# A minibinder against a DUF4087 domain from Roseibium

The target was a DUF4087 domain-containing protein from Roseibium.

Target sequence: MDGNWKIFRAAGLSVFLTGALGSGWAAAAETRCGWIQNPTPGNWWFTDADETWTIRTQGTPWEPLGMDRIGDISAGDYRKSNGNYGYGCACAEADTSIYEGEPYITAIHSFTQIPLSRCDSDPALAQ

Starting binder sequence: MSFLERQLKKAEKKENKIEILLEIVREFKKKAKTEEEKEVLENAEKIIEELKGKKISFVFNMIKALLLEYPESEVLNEAAEYIELVYEVIKR

This is the structural model for those sequences.
Amino acid sequence: MDGNWKIFRAAGLSVFLTGALGSGWAAAAETRCGWIQNPTPGNWWFTDADETWTIRTQGTPWEPLGMDRIGDISAGDYRKSNGNYGYGCACAEADTSIYEGEPYITAIHSFTQIPLSRCDSDPALAQ
Amino acid sequence: MSFLERQLKKAEKKENKIEILLEIVREFKKKAKTEEEKEVLENAEKIIEELKGKKISFVFNMIKALLLEYPESEVLNEAAEYIELVYEVIKR
């Protein structure tokens, strides 16, 4: 059950390793809107039009830079699925990476929780 | 053919992905040994129904996380394992 729990180091190593041919590092921050999921303690994903990105999973010490910008999503417009845990809708400016075939958010530069209706009505977030 | 093999064959077709997940949860409801396990699987089934229409990666992650909150439960851990195996086929 550890496939999604790989430790990811900060983007700084990737920048140093790829600087000479660097088109990959130029794709850092993007504005993404979608579902912010926290169904159980320590498990966080973000689902946008492109991917379901791992923010953090329990059992690892790793989390993205700026994780604290997410805040308490249960205080906003939110759907409970497990006690006070569940999911909401948000837009974020974030860095992403594909590491060993798995999609991650590596940094969060801004995070804004928005009405659930914005995600409910977005066809790019459907199946 | 075993239940798992039937679900893996359905997953290869990449059709009715939510129904595959429901069938796994319903199968493990039959195997539940405690009231807690039964309640967790009933809640998972309810959440899957609520999330029909959402991307399968969203739904699988939600349900897998709920089941793995109970690390000492053989039934719930086996259900999570079946879900992971099916999901790996789906996302290829």

The structures and binding effects described here, however plausible, were computed rather than measured.

## Round 1: Ala65Asn

Ala65Asn was predicted to be damaging relative to the starting design, which remained the reference. In the binder's fourth helix, alanine had nestled against target Pro39, Thr40 and Trp45, whereas asparagine touched only Pro39. New contacts at binder residues 54 and 55 did not compensate, suggesting that the larger amide fitted this niche poorly.

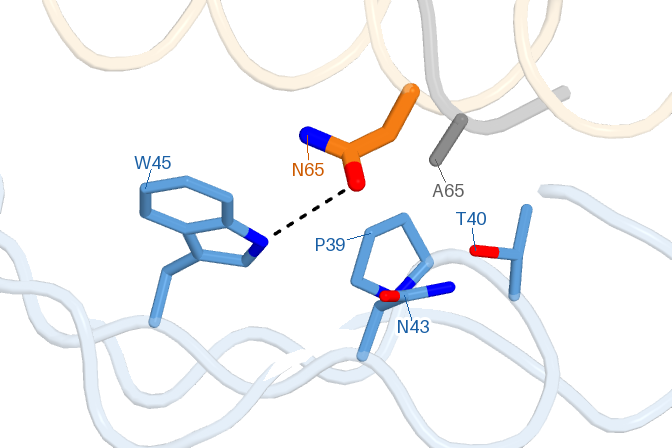
Ala65Asn beside target Pro39, Thr40 and Trp45, with the old side chain in gray, the new one in orange and target residues in blue. The close-ups each come from a single predicted structure, whose polar contacts are dashed; the text follows the consensus of the predictions, so the two can differ.

## Round 2: Glu50Tyr/Lys54Arg/Lys55Leu/Glu69Met

With Glu50Tyr/Lys54Arg/Lys55Leu/Glu69Met, predicted affinity was much lower. Tyr50 gained a hydrogen bond to target Arg79, and Arg54 a salt bridge to target Asp120. However, leucine could not reproduce the hydrogen bonds from binder loop residue Lys55 to the backbone of target Asp48, Ala49 and Ala124, and Met69 lost the bond to target Asn82. These losses may have outweighed the gains, although no single mutation could be blamed.

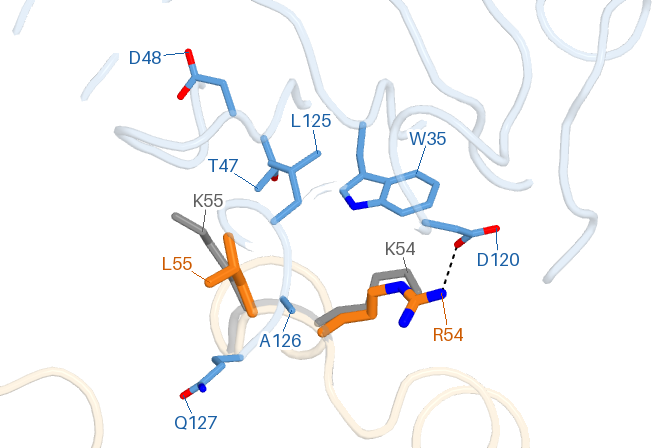
Lys55Leu and Lys54Arg among target Trp35, Asp48, Asp120, Leu125 and Gln127.

## Round 3: Asn77Tyr

The calculation was indifferent to Asn77Tyr, and the reference was kept. This residue in the binder's fifth helix had only grazed target Met1, and tyrosine found no lasting partner. The position appeared to lie outside the working interface.

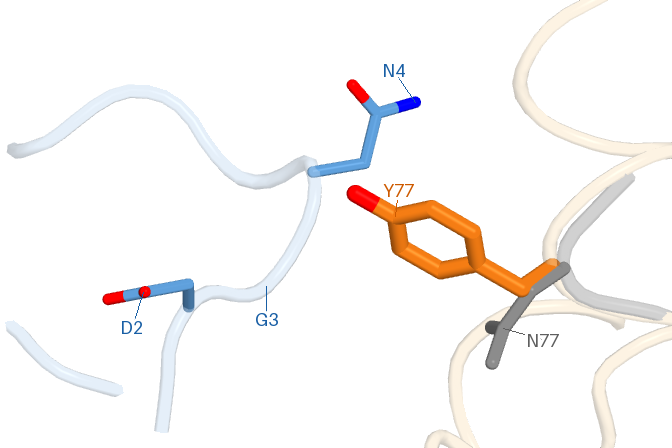
Asn77Tyr near target Asp2, Gly3 and Asn4.

## Round 4: Lys54Met

Lys54Met was predicted to be tolerated, without displacing the reference. The binder's loop lysine had rested on target Trp35, close to the like charge of Arg79. Methionine kept the Trp35 contact, reached target Tyr87 and removed the charge, for no net gain. Lysine's hydrocarbon stem probably served well enough already.

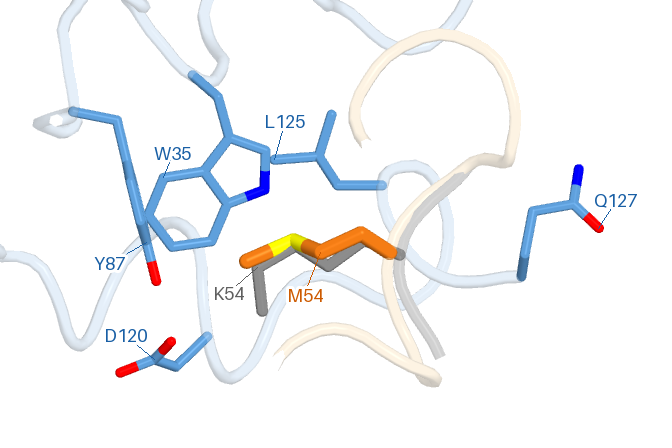
Lys54Met with target Trp35, Tyr87 and Asp120.

## Round 5: Lys54Tyr/Phe58His/Asn61Gln/Met62Ile

The calculation strongly disfavored Lys54Tyr/Phe58His/Asn61Gln/Met62Ile. It gave no reliable binding mode, so new contacts could not be assigned. In the reference, these binder residues together covered target Trp35, Gln37, Pro39, Trp45 and Tyr87. Reshaping so much of a largely aromatic contact at once may have spoiled the fit.

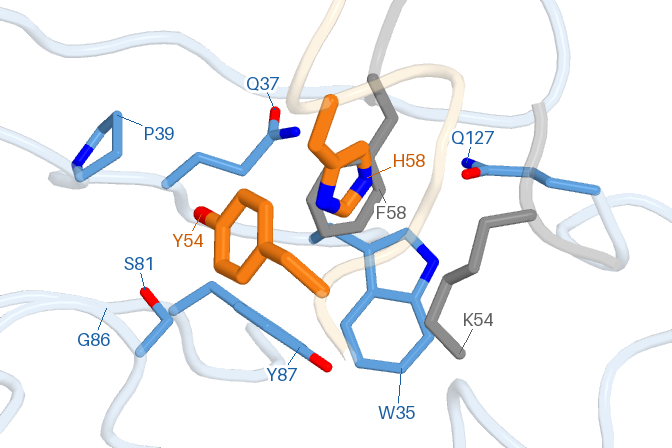
Phe58His and Lys54Tyr with target Trp35, Gln37 and Tyr87.

## Round 6: Lys54Trp/Ser57Leu/Phe58Thr/Leu68Trp

Lys54Trp/Ser57Leu/Phe58Thr/Leu68Trp was predicted to be severely damaging. The binder's placement was again uncertain. Leucine lacks the hydroxyl with which Ser57 had bonded to target Thr52, and threonine is much shorter than the Phe58 that had spanned target Trp35, Gln37 and Tyr87. Either loss could have contributed, as could the added tryptophans.

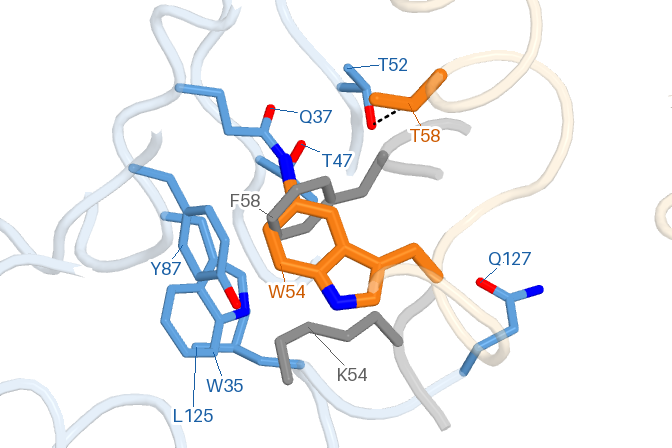
Lys54Trp and Phe58Thr with target Trp35, Gln37, Thr52 and Tyr87.

## Round 7: Asn43Lys/Lys54Tyr/Ala65Gly/Leu66Ile

Predicted affinity was far lower for Asn43Lys/Lys54Tyr/Ala65Gly/Leu66Ile. Tyr54 added hydrogen bonds to target Arg79 and Tyr87, binder residue 43 exchanged its bond to the target Ser81 backbone for one to Asn82, and Ile66 stayed against Asn82. Gly65 gave up nearly all of alanine's packing. Since glycine also tends to destabilize helices, it was a plausible culprit, though never tested alone.

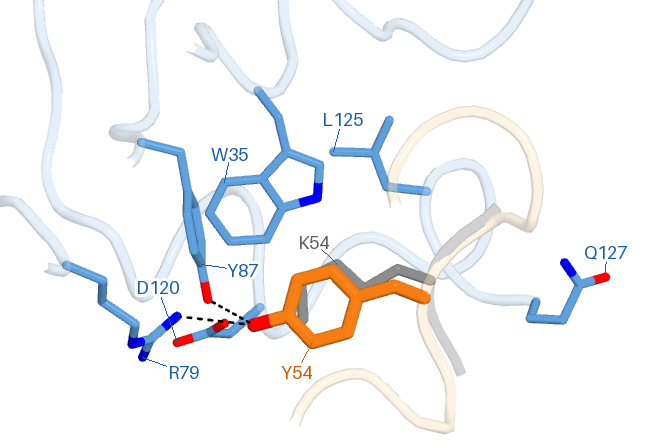
Lys54Tyr with target Trp35, Arg79 and Tyr87.

## Round 8: Phe58Gln

Phe58Gln left predicted affinity essentially unchanged and was not adopted. From the binder's fourth helix, glutamine still lay against target Trp35 and Gln37, traded the Tyr87 contact for Thr47, and added a backbone hydrogen bond with Thr52. An aromatic ring therefore seemed dispensable here.

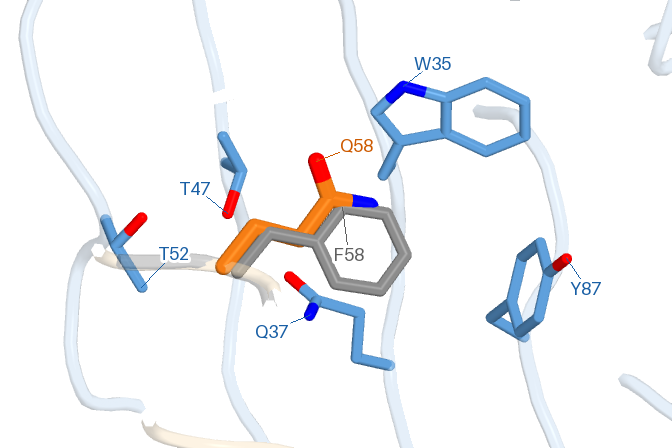
Phe58Gln with target Trp35, Gln37, Thr47, Thr52 and Tyr87.

## Round 9: Phe58Met

Phe58Met was predicted to be advantageous and became the reference. Methionine kept phenylalanine's packing against target Trp35, Gln37 and Tyr87 while also reaching Thr47, and binder Glu50 now hydrogen-bonded to Tyr87. A flexible nonpolar chain could apparently fill the site from Thr47 to Tyr87, which neither phenylalanine nor glutamine had done.

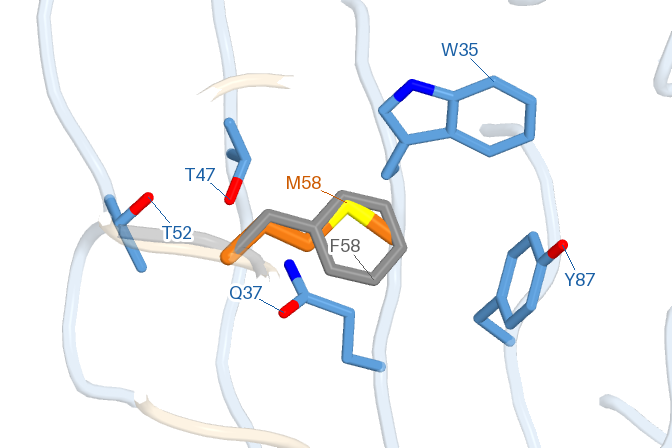
Phe58Met with target Trp35, Gln37, Thr47 and Tyr87.

## Round 10: Leu51His

The calculation disfavored Leu51His relative to the new reference. In the binder's third helix, histidine preserved leucine's packing on target Tyr87 and added a hydrogen bond to it, but neighboring Glu50 lost its hold on the same tyrosine. One polar partner had replaced another, perhaps at the cost of leucine's hydrophobic cover.

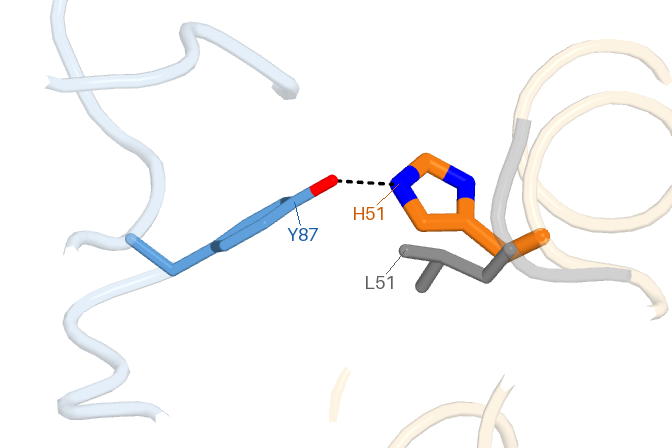
Leu51His beside target Tyr87.

## Round 11: Ala65Ser

Ala65Ser was predicted to be tolerated but was not carried forward. Serine stayed against target Trp45 and hydrogen-bonded to Thr40, while losing the Pro39 contact, and binder Glu69 lost its bond to target Asn82. Compared with the earlier asparagine, this suggested that polarity was acceptable in a sufficiently small side chain.

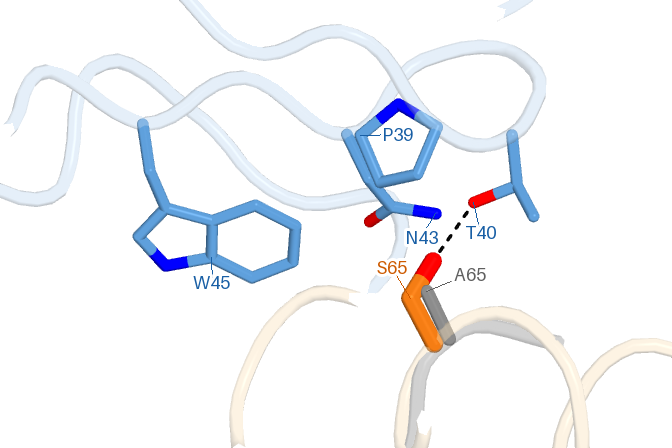
Ala65Ser with target Pro39, Thr40 and Trp45.

## Round 12: Lys55His

For Lys55His, predicted affinity was sharply lower. Histidine still touched target Thr47 and Leu125 and bonded to the backbone at Asp48 and Ala124, though it no longer packed on Ala49. The contacts alone did not explain so large a drop. Lysine's positive charge and flexible reach may have suited the backbone carbonyls here better than a mostly neutral ring.

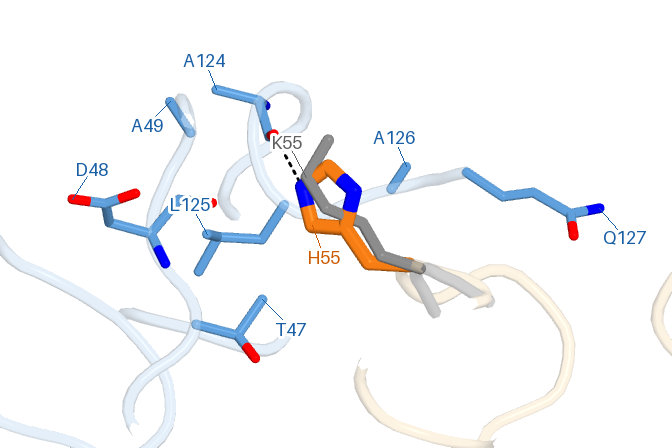
Lys55His among target Thr47, Asp48, Ala49, Ala124 and Leu125.

## Round 13: Asn61Lys

Asn61Lys was favored by the calculation and joined Met58 in the reference. Both side chains, in the binder's fourth helix, lay against target Trp45, and binder Met58 gained a backbone hydrogen bond with target Thr52. The contacts offered little explanation, but lysine can cover an indole ring with its long stem and attract it through a cation–π interaction.

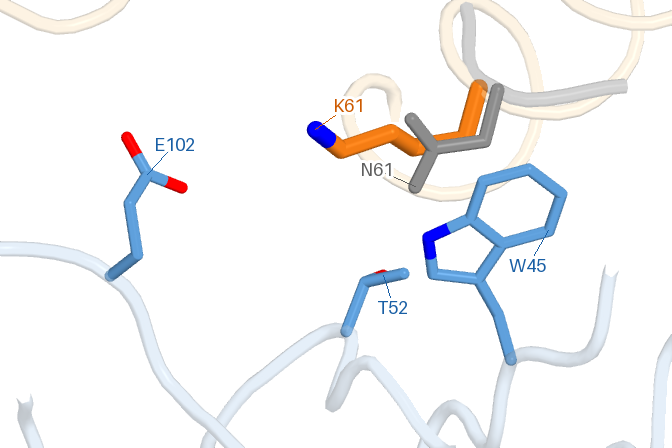
Asn61Lys with target Trp45, Thr52 and Glu102.

## Round 14: Glu50Asp

Glu50Asp was predicted to be neutral, so the reference stood. The shorter acid no longer packed against or hydrogen-bonded to target Tyr87. That contact apparently contributed little, making its loss an unlikely explanation for the cost of Leu51His.

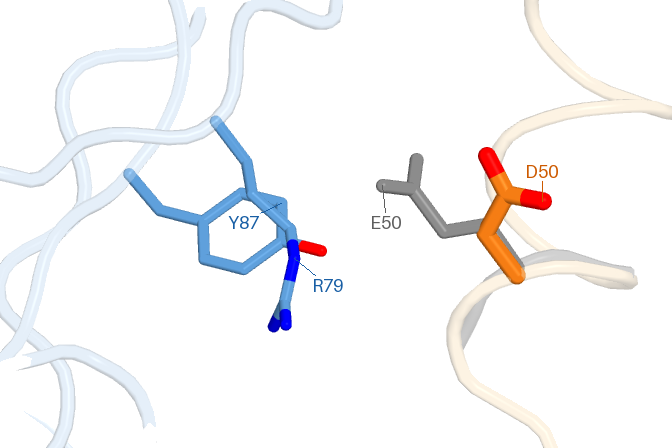
Glu50Asp near target Arg79 and Tyr87.

## Round 15: Lys55Gln/Met58Gln/Met62Tyr/Glu69Lys

Lys55Gln/Met58Gln/Met62Tyr/Glu69Lys was heavily disfavored by the calculation. The binder moved to a different surface, with Gln58 against target Pro61 and Trp62, Tyr62 against Trp62 and Thr106, and Lys69 paired with Asp95. Gln55 had no stable partner. Replacing the lysine and both methionines together probably undermined the original binding mode, and the new contacts did not make up for it.

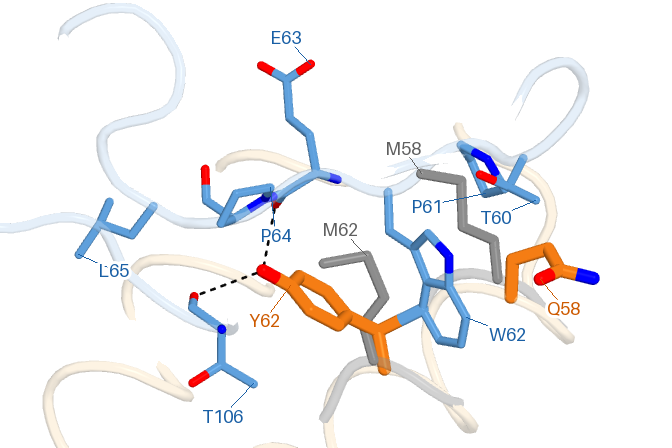
Met62Tyr and Met58Gln near target Pro61, Trp62 and Thr106, with the old binder laid onto the new pose.

## Round 16: Asn43Gln

Predicted affinity barely moved with Asn43Gln, which was not retained. From the binder's third helix, the longer amide made the same hydrogen bond to the backbone of target Ser81, suggesting that either length would serve.

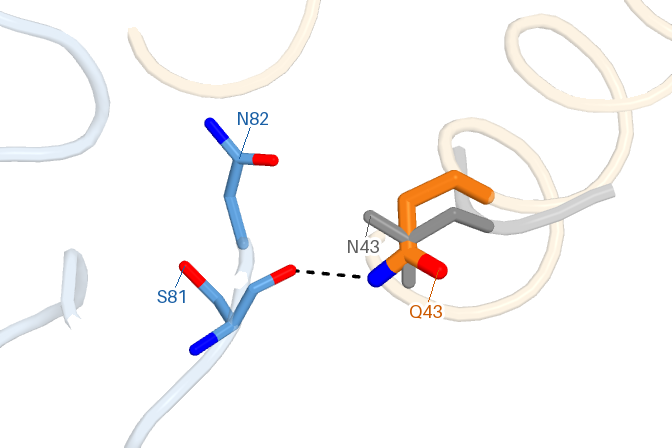
Asn43Gln beside target Ser81 and Asn82.

## Round 17: Asn43Asp/Lys55Ser/Met58Arg/Glu69Leu

Asn43Asp/Lys55Ser/Met58Arg/Glu69Leu was predicted to be highly damaging. No dependable complex emerged. Serine lacks the reach and charge of binder Lys55, and arginine would bring a charge into the site that Met58 had filled between target Trp35, Thr47 and Tyr87. Both were plausible causes, but could not be separated from the other mutations.

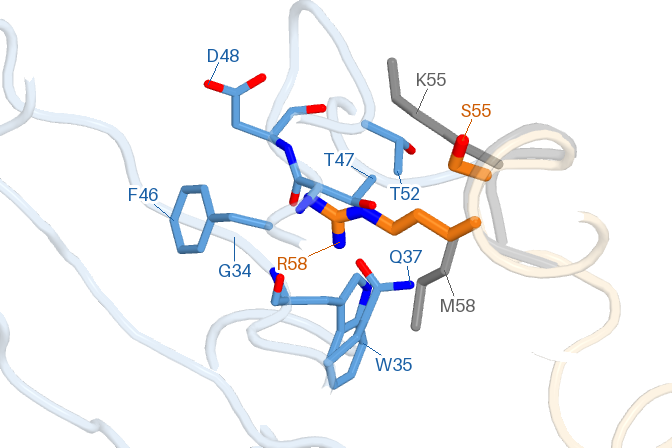
Met58Arg and Lys55Ser near target Trp35, Gln37, Thr47 and Asp48, with the variant laid onto the earlier design's pose.

## Round 18: Lys17Met/Glu50Asp/Lys64Phe/Ala65Pro

With Lys17Met/Glu50Asp/Lys64Phe/Ala65Pro, predicted affinity was higher, and all four mutations entered the reference. Met17, in the binder's second helix, made a new contact with target Gln127. Pro65 lay against target Thr40 and Trp45, where alanine had touched Pro39 and Trp45. Binder Lys61 and Met62 also reached target Thr52 and Gly86, respectively.

Neither Asp50 nor Phe64 had a steady target contact, and Glu50Asp alone had been neutral. Proline often disrupts helices, but its compact ring may have suited this niche. The gain could be credited only to the combination.

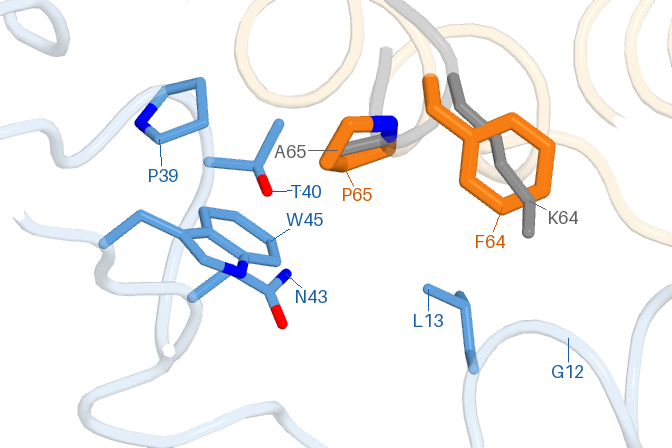
Ala65Pro and Lys64Phe near target Pro39, Thr40 and Trp45, with the old binder laid onto the new pose.

## Round 19: Lys55Asn

Lys55Asn was disfavored by the calculation, leaving the reference unchanged. Lysine had packed on target Leu125 and bonded to the backbone of Ala49 and Ala124, whereas asparagine touched only Gln127. Binder Met17 and Lys61 also lost their contacts with target Gln127 and Thr52. As with histidine, a shorter side chain without a full positive charge seemed a poor substitute.

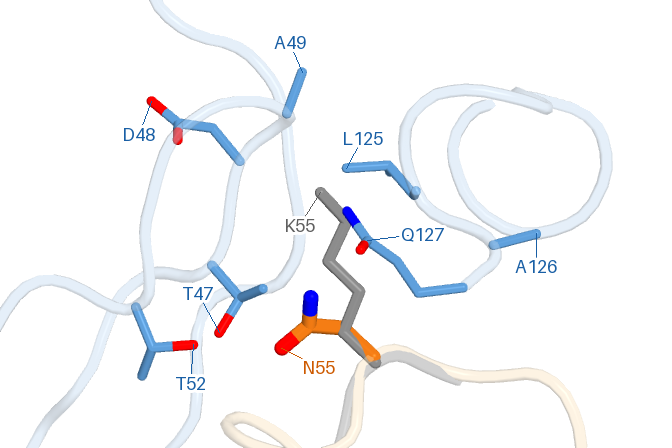
Lys55Asn with target Ala49, Leu125 and Gln127.

## The final design and the target's preferences

The best design was the reference from round 18, carrying Lys17Met/Glu50Asp/Phe58Met/Asn61Lys/Lys64Phe/Ala65Pro. Its interface was modelled with confidence, and its predicted affinity was much higher than that of the starting design.

Final binder sequence: MSFLERQLKKAEKKENMIEILLEIVREFKKKAKTEEEKEVLENAEKIIEDLKGKKISMVFKMIFPLLLEYPESEVLNEAAEYIELVYEVIKR

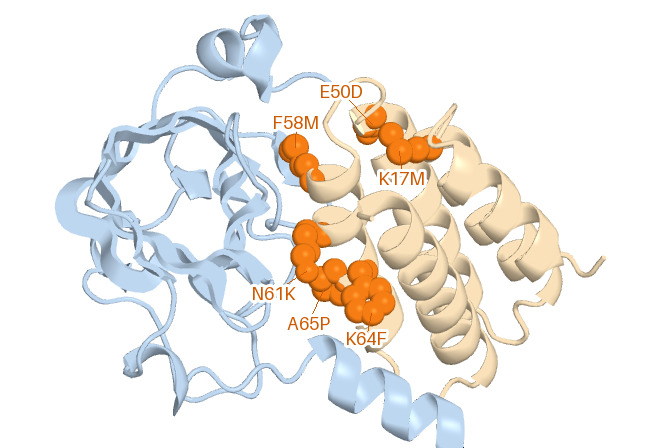
The final complex, with the target in pale blue, the binder in pale orange and the side chains that differ from the start as orange spheres.

The predictions favored an interface built on the binder's fourth helix and the loop before it. Position 55 called for lysine, bridging the target backbone at Ala49 and Ala124. Position 58 did best with flexible, nonpolar methionine against target Trp35, Gln37, Thr47 and Tyr87. Lysine was preferred to asparagine at 61, over target Trp45, and leucine to histidine at 51, against target Tyr87. Position 65 suited a compact residue: alanine, serine or, in combination, proline.

Binder Met62 against target Gln37, Pro39 and Tyr87, Ser57 bonded to target Thr52, and Lys91 paired with target Glu102 persisted in the final design, though none was tested alone. Binder positions 43, 50, 54 and 77 accepted the single substitutions tried without benefit.

The predictions argued against replacing Lys55, placing asparagine at 65, or changing several central contact residues at once. Added hydrogen bonds and salt bridges were no assurance of higher predicted affinity when the existing packing or the lysine anchor was lost.